User: The target is a Pseudomonas head-tail adaptor protein: MASSIGTREPESGELDRRITIRLREDLPVDDADLDAVFTQPRHRWAKIRAVGTAVYTDSVQTDDKITHRMWVRLLGGVTTSHEVVAGGKIYRVKRCAPWGAGKRFTLIEVEELGQQQEEGGLYG

The starting design is a nanobody, numbered sequentially along its chain: DVQLVESGGGLVQPGGSLRLSCAASGRSISNDSVGWFRQAPGKAREFVVAIARVSRAGDAVSLEGRFTISRDNAKNTVYLQINSLRPEDTAVYYCASTSDPSRIGGTEEEDYDYWGQGTLVTVSS

Co-folded model of the target and the binder:
């Protein structure tokens, strides 16, 4: 395949990772802390791939830090207020759009949340 | 290492409100992820809402809906306010907690280590 792996639709067998997409809403507590409130879990099978260096560089320049791409069967209502939990890791949704010529899939581009990231890890 | 006790359940009429409490003892839950689940008669236990303390990274967003959750760390207690009650809200309500950072905001029962015994909410027609 001469083009990057990210241009083709996933095969059914590639959707082999279980993910949970959840809504997160934040309530202010004080200047340094928030209480996050989590609702509306949705569970899907996904293909998950880490982002290559070129895509990561573009994300940094636009302040959209993308660390992973996740493909699910077409799914509406996923926004930047959502998080994804997969394999014991938590990801913030950065972009979401239909994928493929027939738009039978949704691509969710996410940032893995963690300790000591520059703009701050939200979890501890 | 923590014990959770729910209270505040009872019999209410449709359209009413209740405030459920989840009081913790044995250690502070101020940094725990705390969730509310409910189990209606003859049904599986289902997730309602969870709250967790996080570091501020952006603008806060107001919570909407009939369920409002809050934390009072001085009392080591989490509250669930249920407004506009409906008969389908009849259930035993459980609070649960975990201090595991990898399970923050968990929406599944297996994400939580400690569970209360539950408080019954009955909404009569």
């Amino acid at each position: 395949m001469a083009s990057s792996i990210g241009t083709r639709e996933p095969e059914s067998g590639e959707l082999d990772r279980r993910i949970t997409i959840r809504l997160r809403e934040d309530l202010p507590v004080d200047d340094a802390d928030l209480d996050a409130v989590f609702t509306q879990p949705r569970h899907r099978w996904a293909k998950i791939r880490a982002v290559g260096t070129a895509v990561y560089t573009d994300s940094v320049q636009t302040d959209d830090k993308i660390t992973h791409r996740m493909w699910v069967r077409l799914l509406g209502g996923v926004t930047t207020s959502h998080e994804v939990v997969a394999g014991g890791k938590i990801y913030r949704v950065k972009r979401c759009a239909p994928w493929g010529a027939g738009k039978r899939f949704t691509l969710i581009e996410v940032e893995e949340l963690g300790q000591q990231q520059e703009e701050g890890g939200l979890y501890g | 290492d923590v014990q959770l006790v729910e209270s505040g359940g009872g019999l209410v009429q449709p359209g009413g409100s209740l405030r459920l409490s989840c009081a913790a003892s044995g250690r502070s839950i101020s940094n725990d992820s705390v969730g509310w689940f409910r189990q209606a008669p003859g049904k599986a236990r289902e997730f309602v809402v969870a709250i967790a303390r996080v570091s501020r990274a952006g603008d806060a967003v107001s919570l909407e809906g009939r369920f409002t959750i809050s934390r009072d760390n001085a009392k080591n207690t989490v509250y669930l306010q249920i407004n506009s009650l409906r008969p389908e809200d009849t259930a035993v309500y459980y609070c649960a907690s975990t201090s595991d950072p990898s399970r923050i905001g968990g929406t599944e029962e297996e994400d939580y280590d400690y569970w209360g015994q539950g408080t019954l909410v009955t909404v009569s027609s």

How does it sit?

Expert: Its CDR2 runs along the target's Ala32 to Phe38, making backbone hydrogen bonds, while CDR3 reaches the target's Arg22, Pro41 and His43. Every structure here, and every gain, loss or tie, is a computational estimate rather than a measurement. Each variant is compared with the best design so far, the template.

User: Does I51F with G106D improve binding, or is it a liability?

Expert: It's a major predicted liability, with no reliable pose. CDR2's Ile51 packs against the target's Asp35 and Val37, where a ring may not fit. CDR3's Gly106 only grazes the target's Arg22. Either mutation could be responsible.

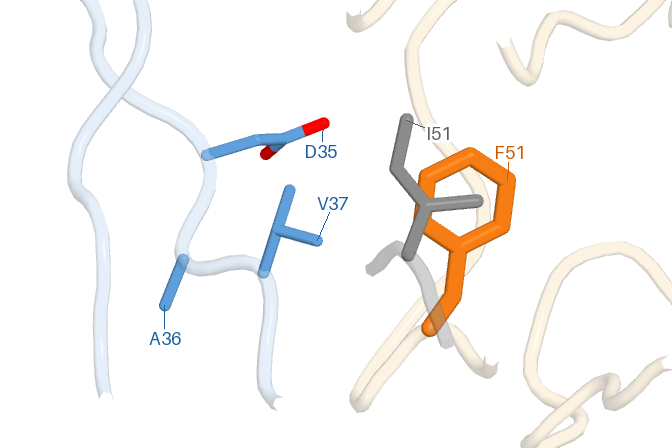
I51F beside the target's Asp35, Ala36 and Val37, with the old side chain gray, the new one orange and target residues blue. Throughout, dashed lines are the polar contacts of just the one model drawn; a bond that most other predictions lack is treated as absent in the text.

User: What do R53Q and V54I do to affinity?

Expert: They lower predicted affinity, and the pose becomes uncertain. Glutamine cannot reproduce Arg53's salt bridge to the target's Asp35. Isoleucine also adds bulk where Val54 nestles among the target's Arg24, Leu34, Ala36 and Tyr123.

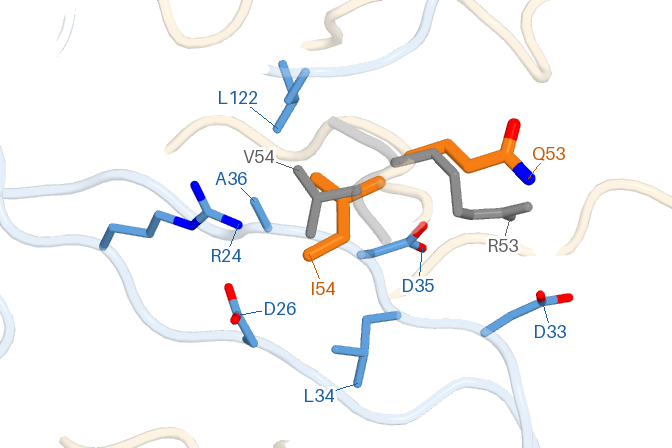
R53Q and V54I near the target's Arg24, Leu34, Asp35 and Ala36.

User: Should I29L with S55P be considered a gain-of-binding variant?

Expert: Yes, it gains predicted binding and becomes the template. CDR1's position 29 makes no steady contact either way, and Pro55, like serine, only brushes the target's Ala32 and Asp33. The binder's Arg53 adds packing on the target's Asp35, while Val54 loses the target's Tyr123. Proline may stiffen CDR2 helpfully, though its contribution isn't isolated.

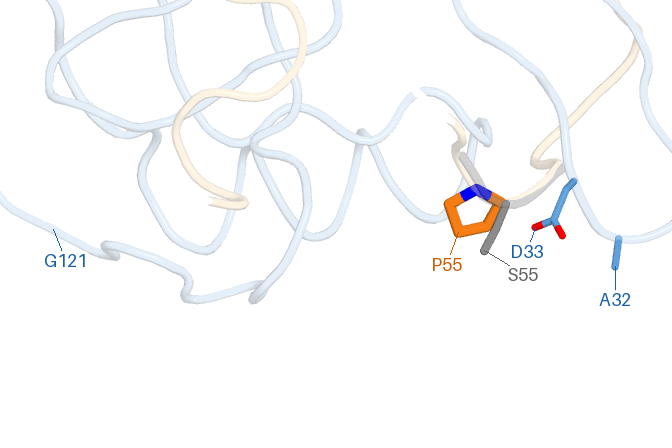
S55P near the target's Ala32, Asp33 and Gly121.

User: Do R56I, I104F and G106A help or hurt?

Expert: They are predicted to hurt badly, leaving no dependable pose. The binder's Arg56 lies along the target's Asp31 to Leu34, an acidic stretch that plausibly suits its charge. Ile104 meets the target's Arg22 and Phe38, where a ring could crowd. Alanine's share at 106 is unclear.

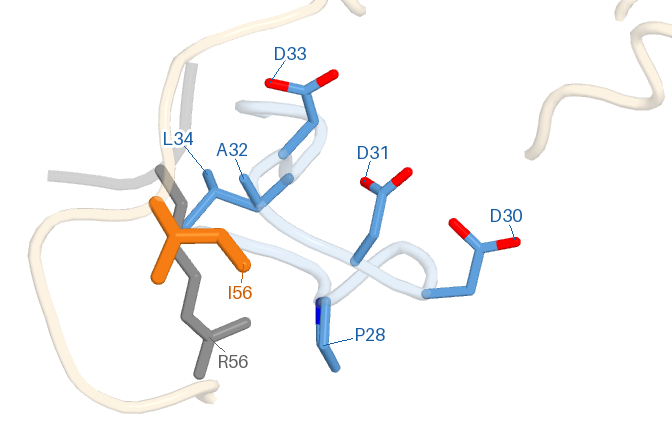
R56I beside the target's Asp30 to Leu34.

User: How do A52I and I104V affect affinity?

Expert: They raise it in the model, and both carry forward. Ile52 keeps its backbone bond to the target's Ala36 and adds packing on Phe38. Val104 retains the target's Arg22 and Phe38 and picks up Tyr123. Enlarging one hydrophobic side chain while trimming another may fit these rings better.

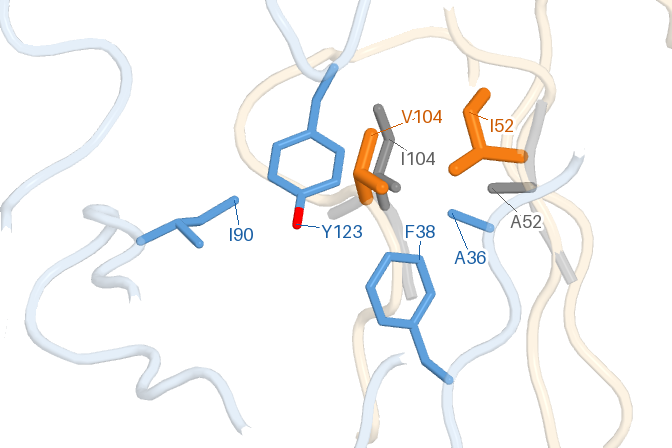
A52I and I104V among the target's Ala36, Phe38, Ile90 and Tyr123.

User: Is D32F with Y112F a gain-of-binding variant?

Expert: No, it loses much of its predicted binding. Neither position, in CDR1 and CDR3 respectively, steadily touches the target before or after. Yet the binder's Ala50 and Val104 stop packing on the target's Phe38, and Val104 loses its bond to Arg22, suggesting an indirect shift in the loops.

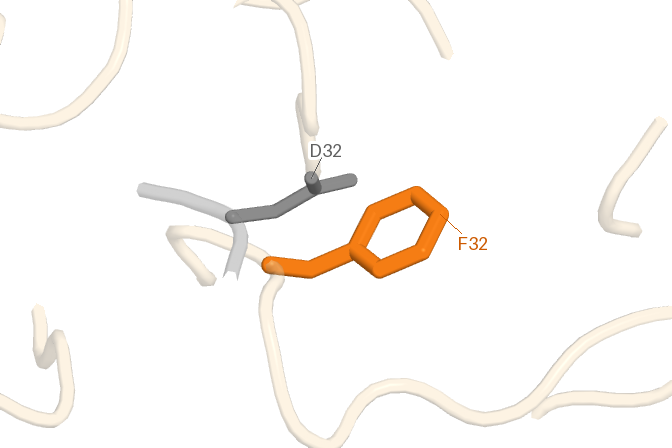
D32F, with no target residue close enough to draw.

User: Are V54W and P101V an improvement or a liability?

Expert: A severe predicted liability, without a trustworthy pose. Val54 packs on and backbone-bonds to the target's Leu34, and tryptophan may be too large there. Pro101 has no steady contact, but replacing it could loosen CDR3.

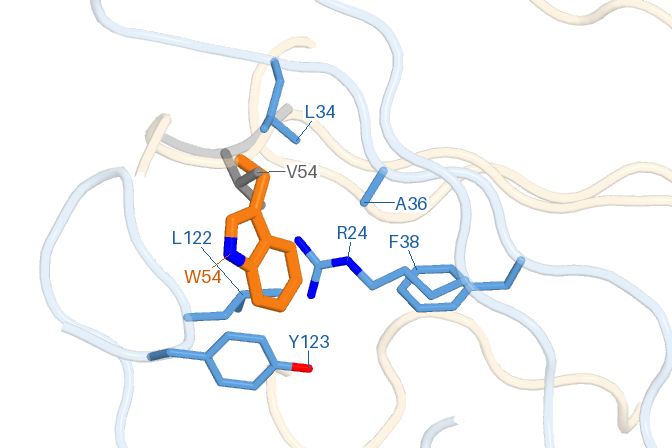
V54W amid the target's Arg24, Leu34, Ala36 and Tyr123.

User: What do D32F, P101R and G106L do to affinity?

Expert: They raise predicted affinity, giving a new template. Leu106 packs on the target's Phe38, replacing packing from the binder's Ala50 and Val104. Arg101 skims the target's Leu122 and Tyr123, and Phe32 still makes no steady contact. The binder's Ile52 gains the target's Tyr123, and framework Ser62 bonds to the target's Glu25. Leucine against a ring is a plausible explanation, but unproven. Evidently D32F isn't harmful in every combination.

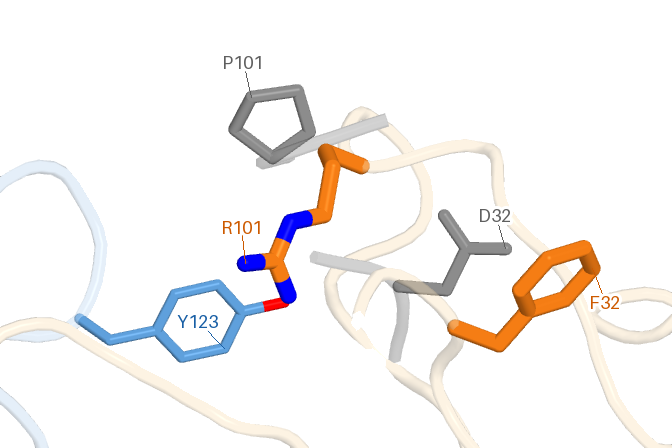
P101R and D32F, with the target's Tyr123.

User: Does the I51T, R53K, V104G variant gain binding?

Expert: No, predicted binding falls sharply. Thr51 trades packing on the target's Asp35 and Val37 for a hydrogen bond to Ala36's backbone. Lys53 keeps the target's Asp33 but loses Val29 and the Asp35 salt bridge. Gly104 still bonds to the target's Arg22 but abandons Gly88, Ile90 and Leu122. The lost packing probably outweighs the new bond.

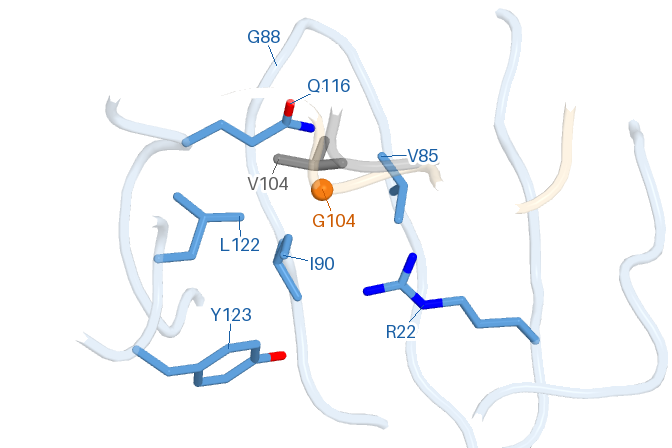
V104G near the target's Arg22, Gly88, Ile90 and Leu122.

User: Do G105F and T107S improve binding or impair it?

Expert: They greatly impair it in the model. Phe105 keeps the backbone bond to the target's Arg22 and adds packing on Thr20 and Val85, while Ser107 still touches the target's Pro41. However, the binder's Val104 loses the target's Leu122, and Glu108 its bond to the target's His43. The ring may displace CDR3.

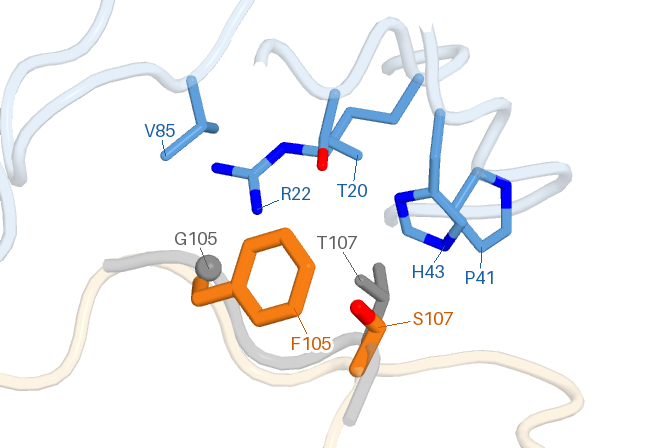
G105F and T107S near the target's Thr20, Arg22, Pro41 and Val85.

User: What happens to affinity with I52L, L106F and E108R?

Expert: Predicted affinity drops steeply, and no convincing pose emerges. Two mutations reshape side chains resting on the target's Phe38, and the third reverses the charge facing the target's His43. Any could be disruptive.

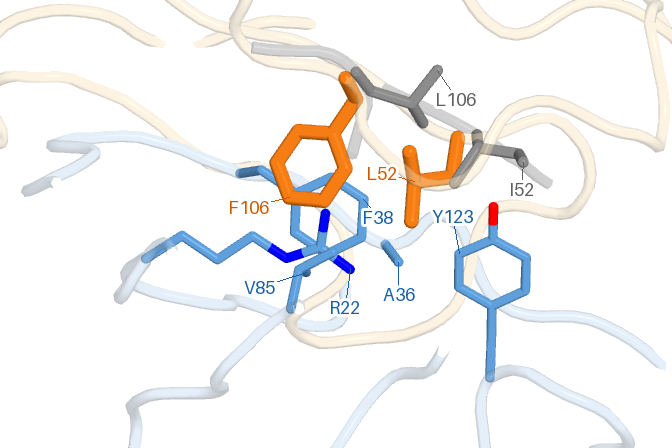
I52L and L106F, overlaid on the template's pose, near the target's Ala36, Phe38 and Tyr123.

User: Should R53T with L106M count as a gain?

Expert: No, it's a large predicted loss. Thr53 hydrogen-bonds to the target's Asp35, but the salt bridge and Val29 packing disappear, suggesting arginine's charge and reach matter. Met106 still touches the target's Phe38, although the binder's Ile52 no longer does.

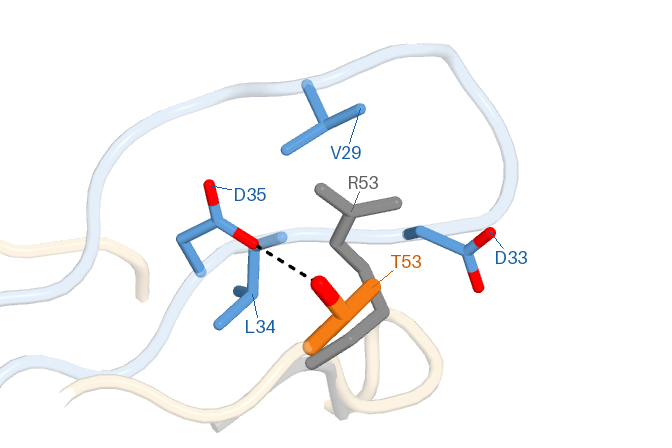
R53T beside the target's Val29, Asp33 and Asp35.

User: Are R56F, R101Y and E108D helpful or a liability?

Expert: A serious predicted liability. Phe56 preserves arginine's contacts with the target's Ala32 to Leu34, and Tyr101 gains packing on the target's Gln117 and Gly120. Asp108, apparently too short, loses the bond to the target's His43. Removing positive charge near the target's acidic loop may also cost.

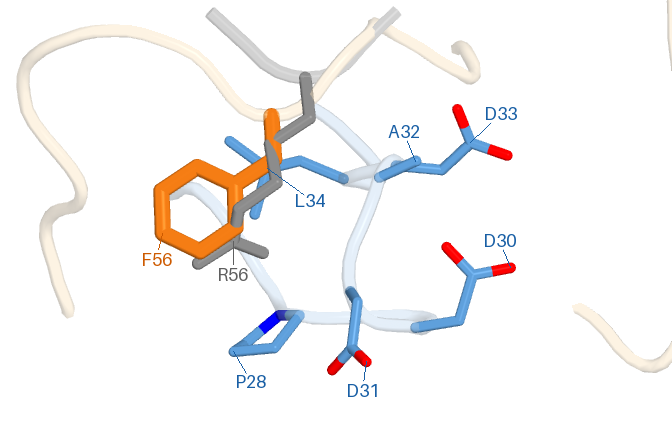
R56F along the target's Asp30 to Leu34.

User: What do I52P and A57T do to affinity?

Expert: They cut predicted affinity drastically, with no settled pose. Proline lacks an amide hydrogen, so it may break the backbone pairing between Ile52 and the target's Ala36. Ala57 only brushes the target's Gly124, making threonine the weaker suspect.

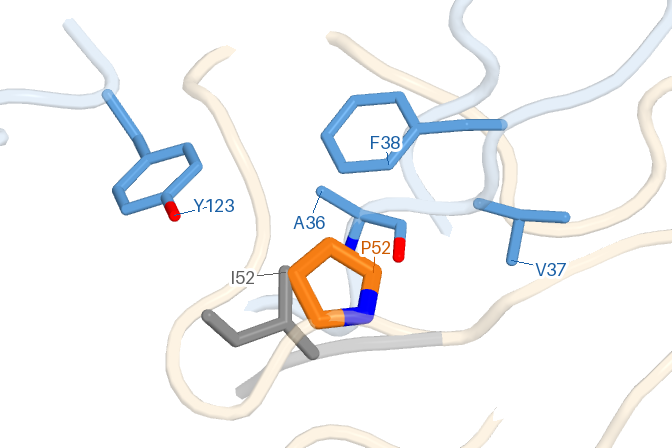
I52P, overlaid on the template's pose, beside the target's Ala36, Val37 and Phe38.

User: Is A50G, I51V, T107Q a gain-of-binding variant?

Expert: No, it loses heavily in the model. Gly50 keeps its backbone bond to the target's Phe38, and Val51 still packs on the target's Asp35 and Val37. Gln107 adds hydrogen bonds to the target's Thr20 and Arg22, but the binder's Glu108 and Ser62 lose theirs to His43 and Glu25 on the target. The contacts don't single out a cause.

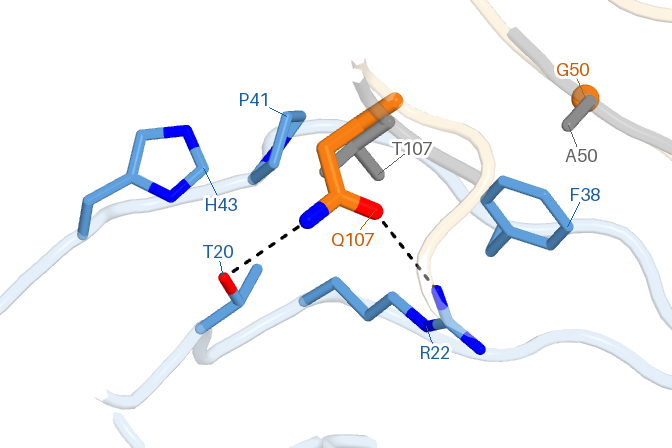
T107Q and A50G near the target's Thr20, Arg22, Phe38 and Pro41.

User: Do I52L, R56F and V104I improve binding or weaken it?

Expert: They weaken predicted binding. Leu52 keeps its bond to the target's Ala36 but loses Phe38 and Tyr123, suggesting isoleucine's shape fits better. Phe56 again preserves contacts while shedding charge. Ile104 gains the target's Val85 and Lys89 but loses Leu122.

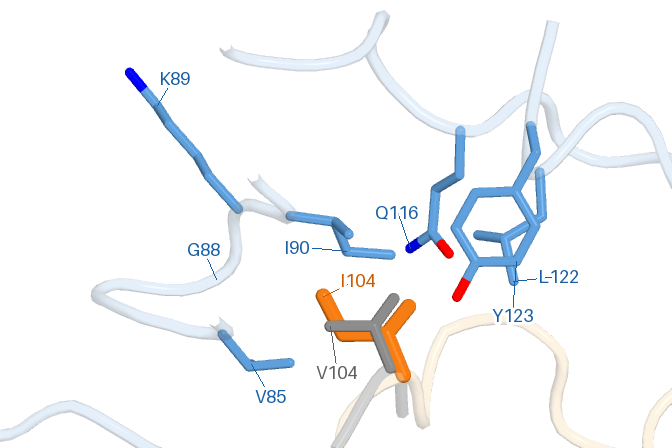
V104I among the target's Val85, Lys89, Ile90 and Leu122.

User: Which design is best overall?

Expert: The template carrying I29L, D32F, A52I, S55P, P101R, I104V and G106L. It is predicted to bind far better than the start, with a confidently modelled interface: DVQLVESGGGLVQPGGSLRLSCAASGRSLSNFSVGWFRQAPGKAREFVVAIIRVPRAGDAVSLEGRFTISRDNAKNTVYLQINSLRPEDTAVYYCASTSDRSRVGLTEEEDYDYWGQGTLVTVSS

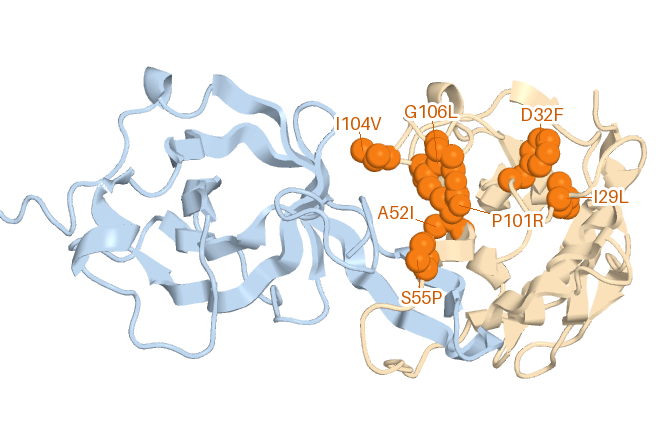
The final complex, with the target pale blue, the binder pale orange and side chains differing from the start as orange spheres.

User: What does this target want from a binder?

Expert: The predictions favor backbone pairing from binder positions 50, 52, 54 and 56 to the target's Phe38, Ala36, Leu34 and Ala32. Medium-sized aliphatic side chains supply the packing: Ile51 on the target's Val37, Ile52 and Leu106 on its Phe38, Val54 on its Leu34, and Val104 on its Ile90 and Leu122.

They also favor the binder's Arg53 and Arg56 along the target's acidic stretch, backbone bonds from Val104 and Gly105 to the target's Arg22, and Glu108 reaching the target's His43.

They argue against rings at binder positions 51, 54, 104 and 105, proline at 52, replacing Arg53 or Arg56, and adding contacts at the expense of established ones. Since mutations always come in groups here, each preference for a single position remains an inference.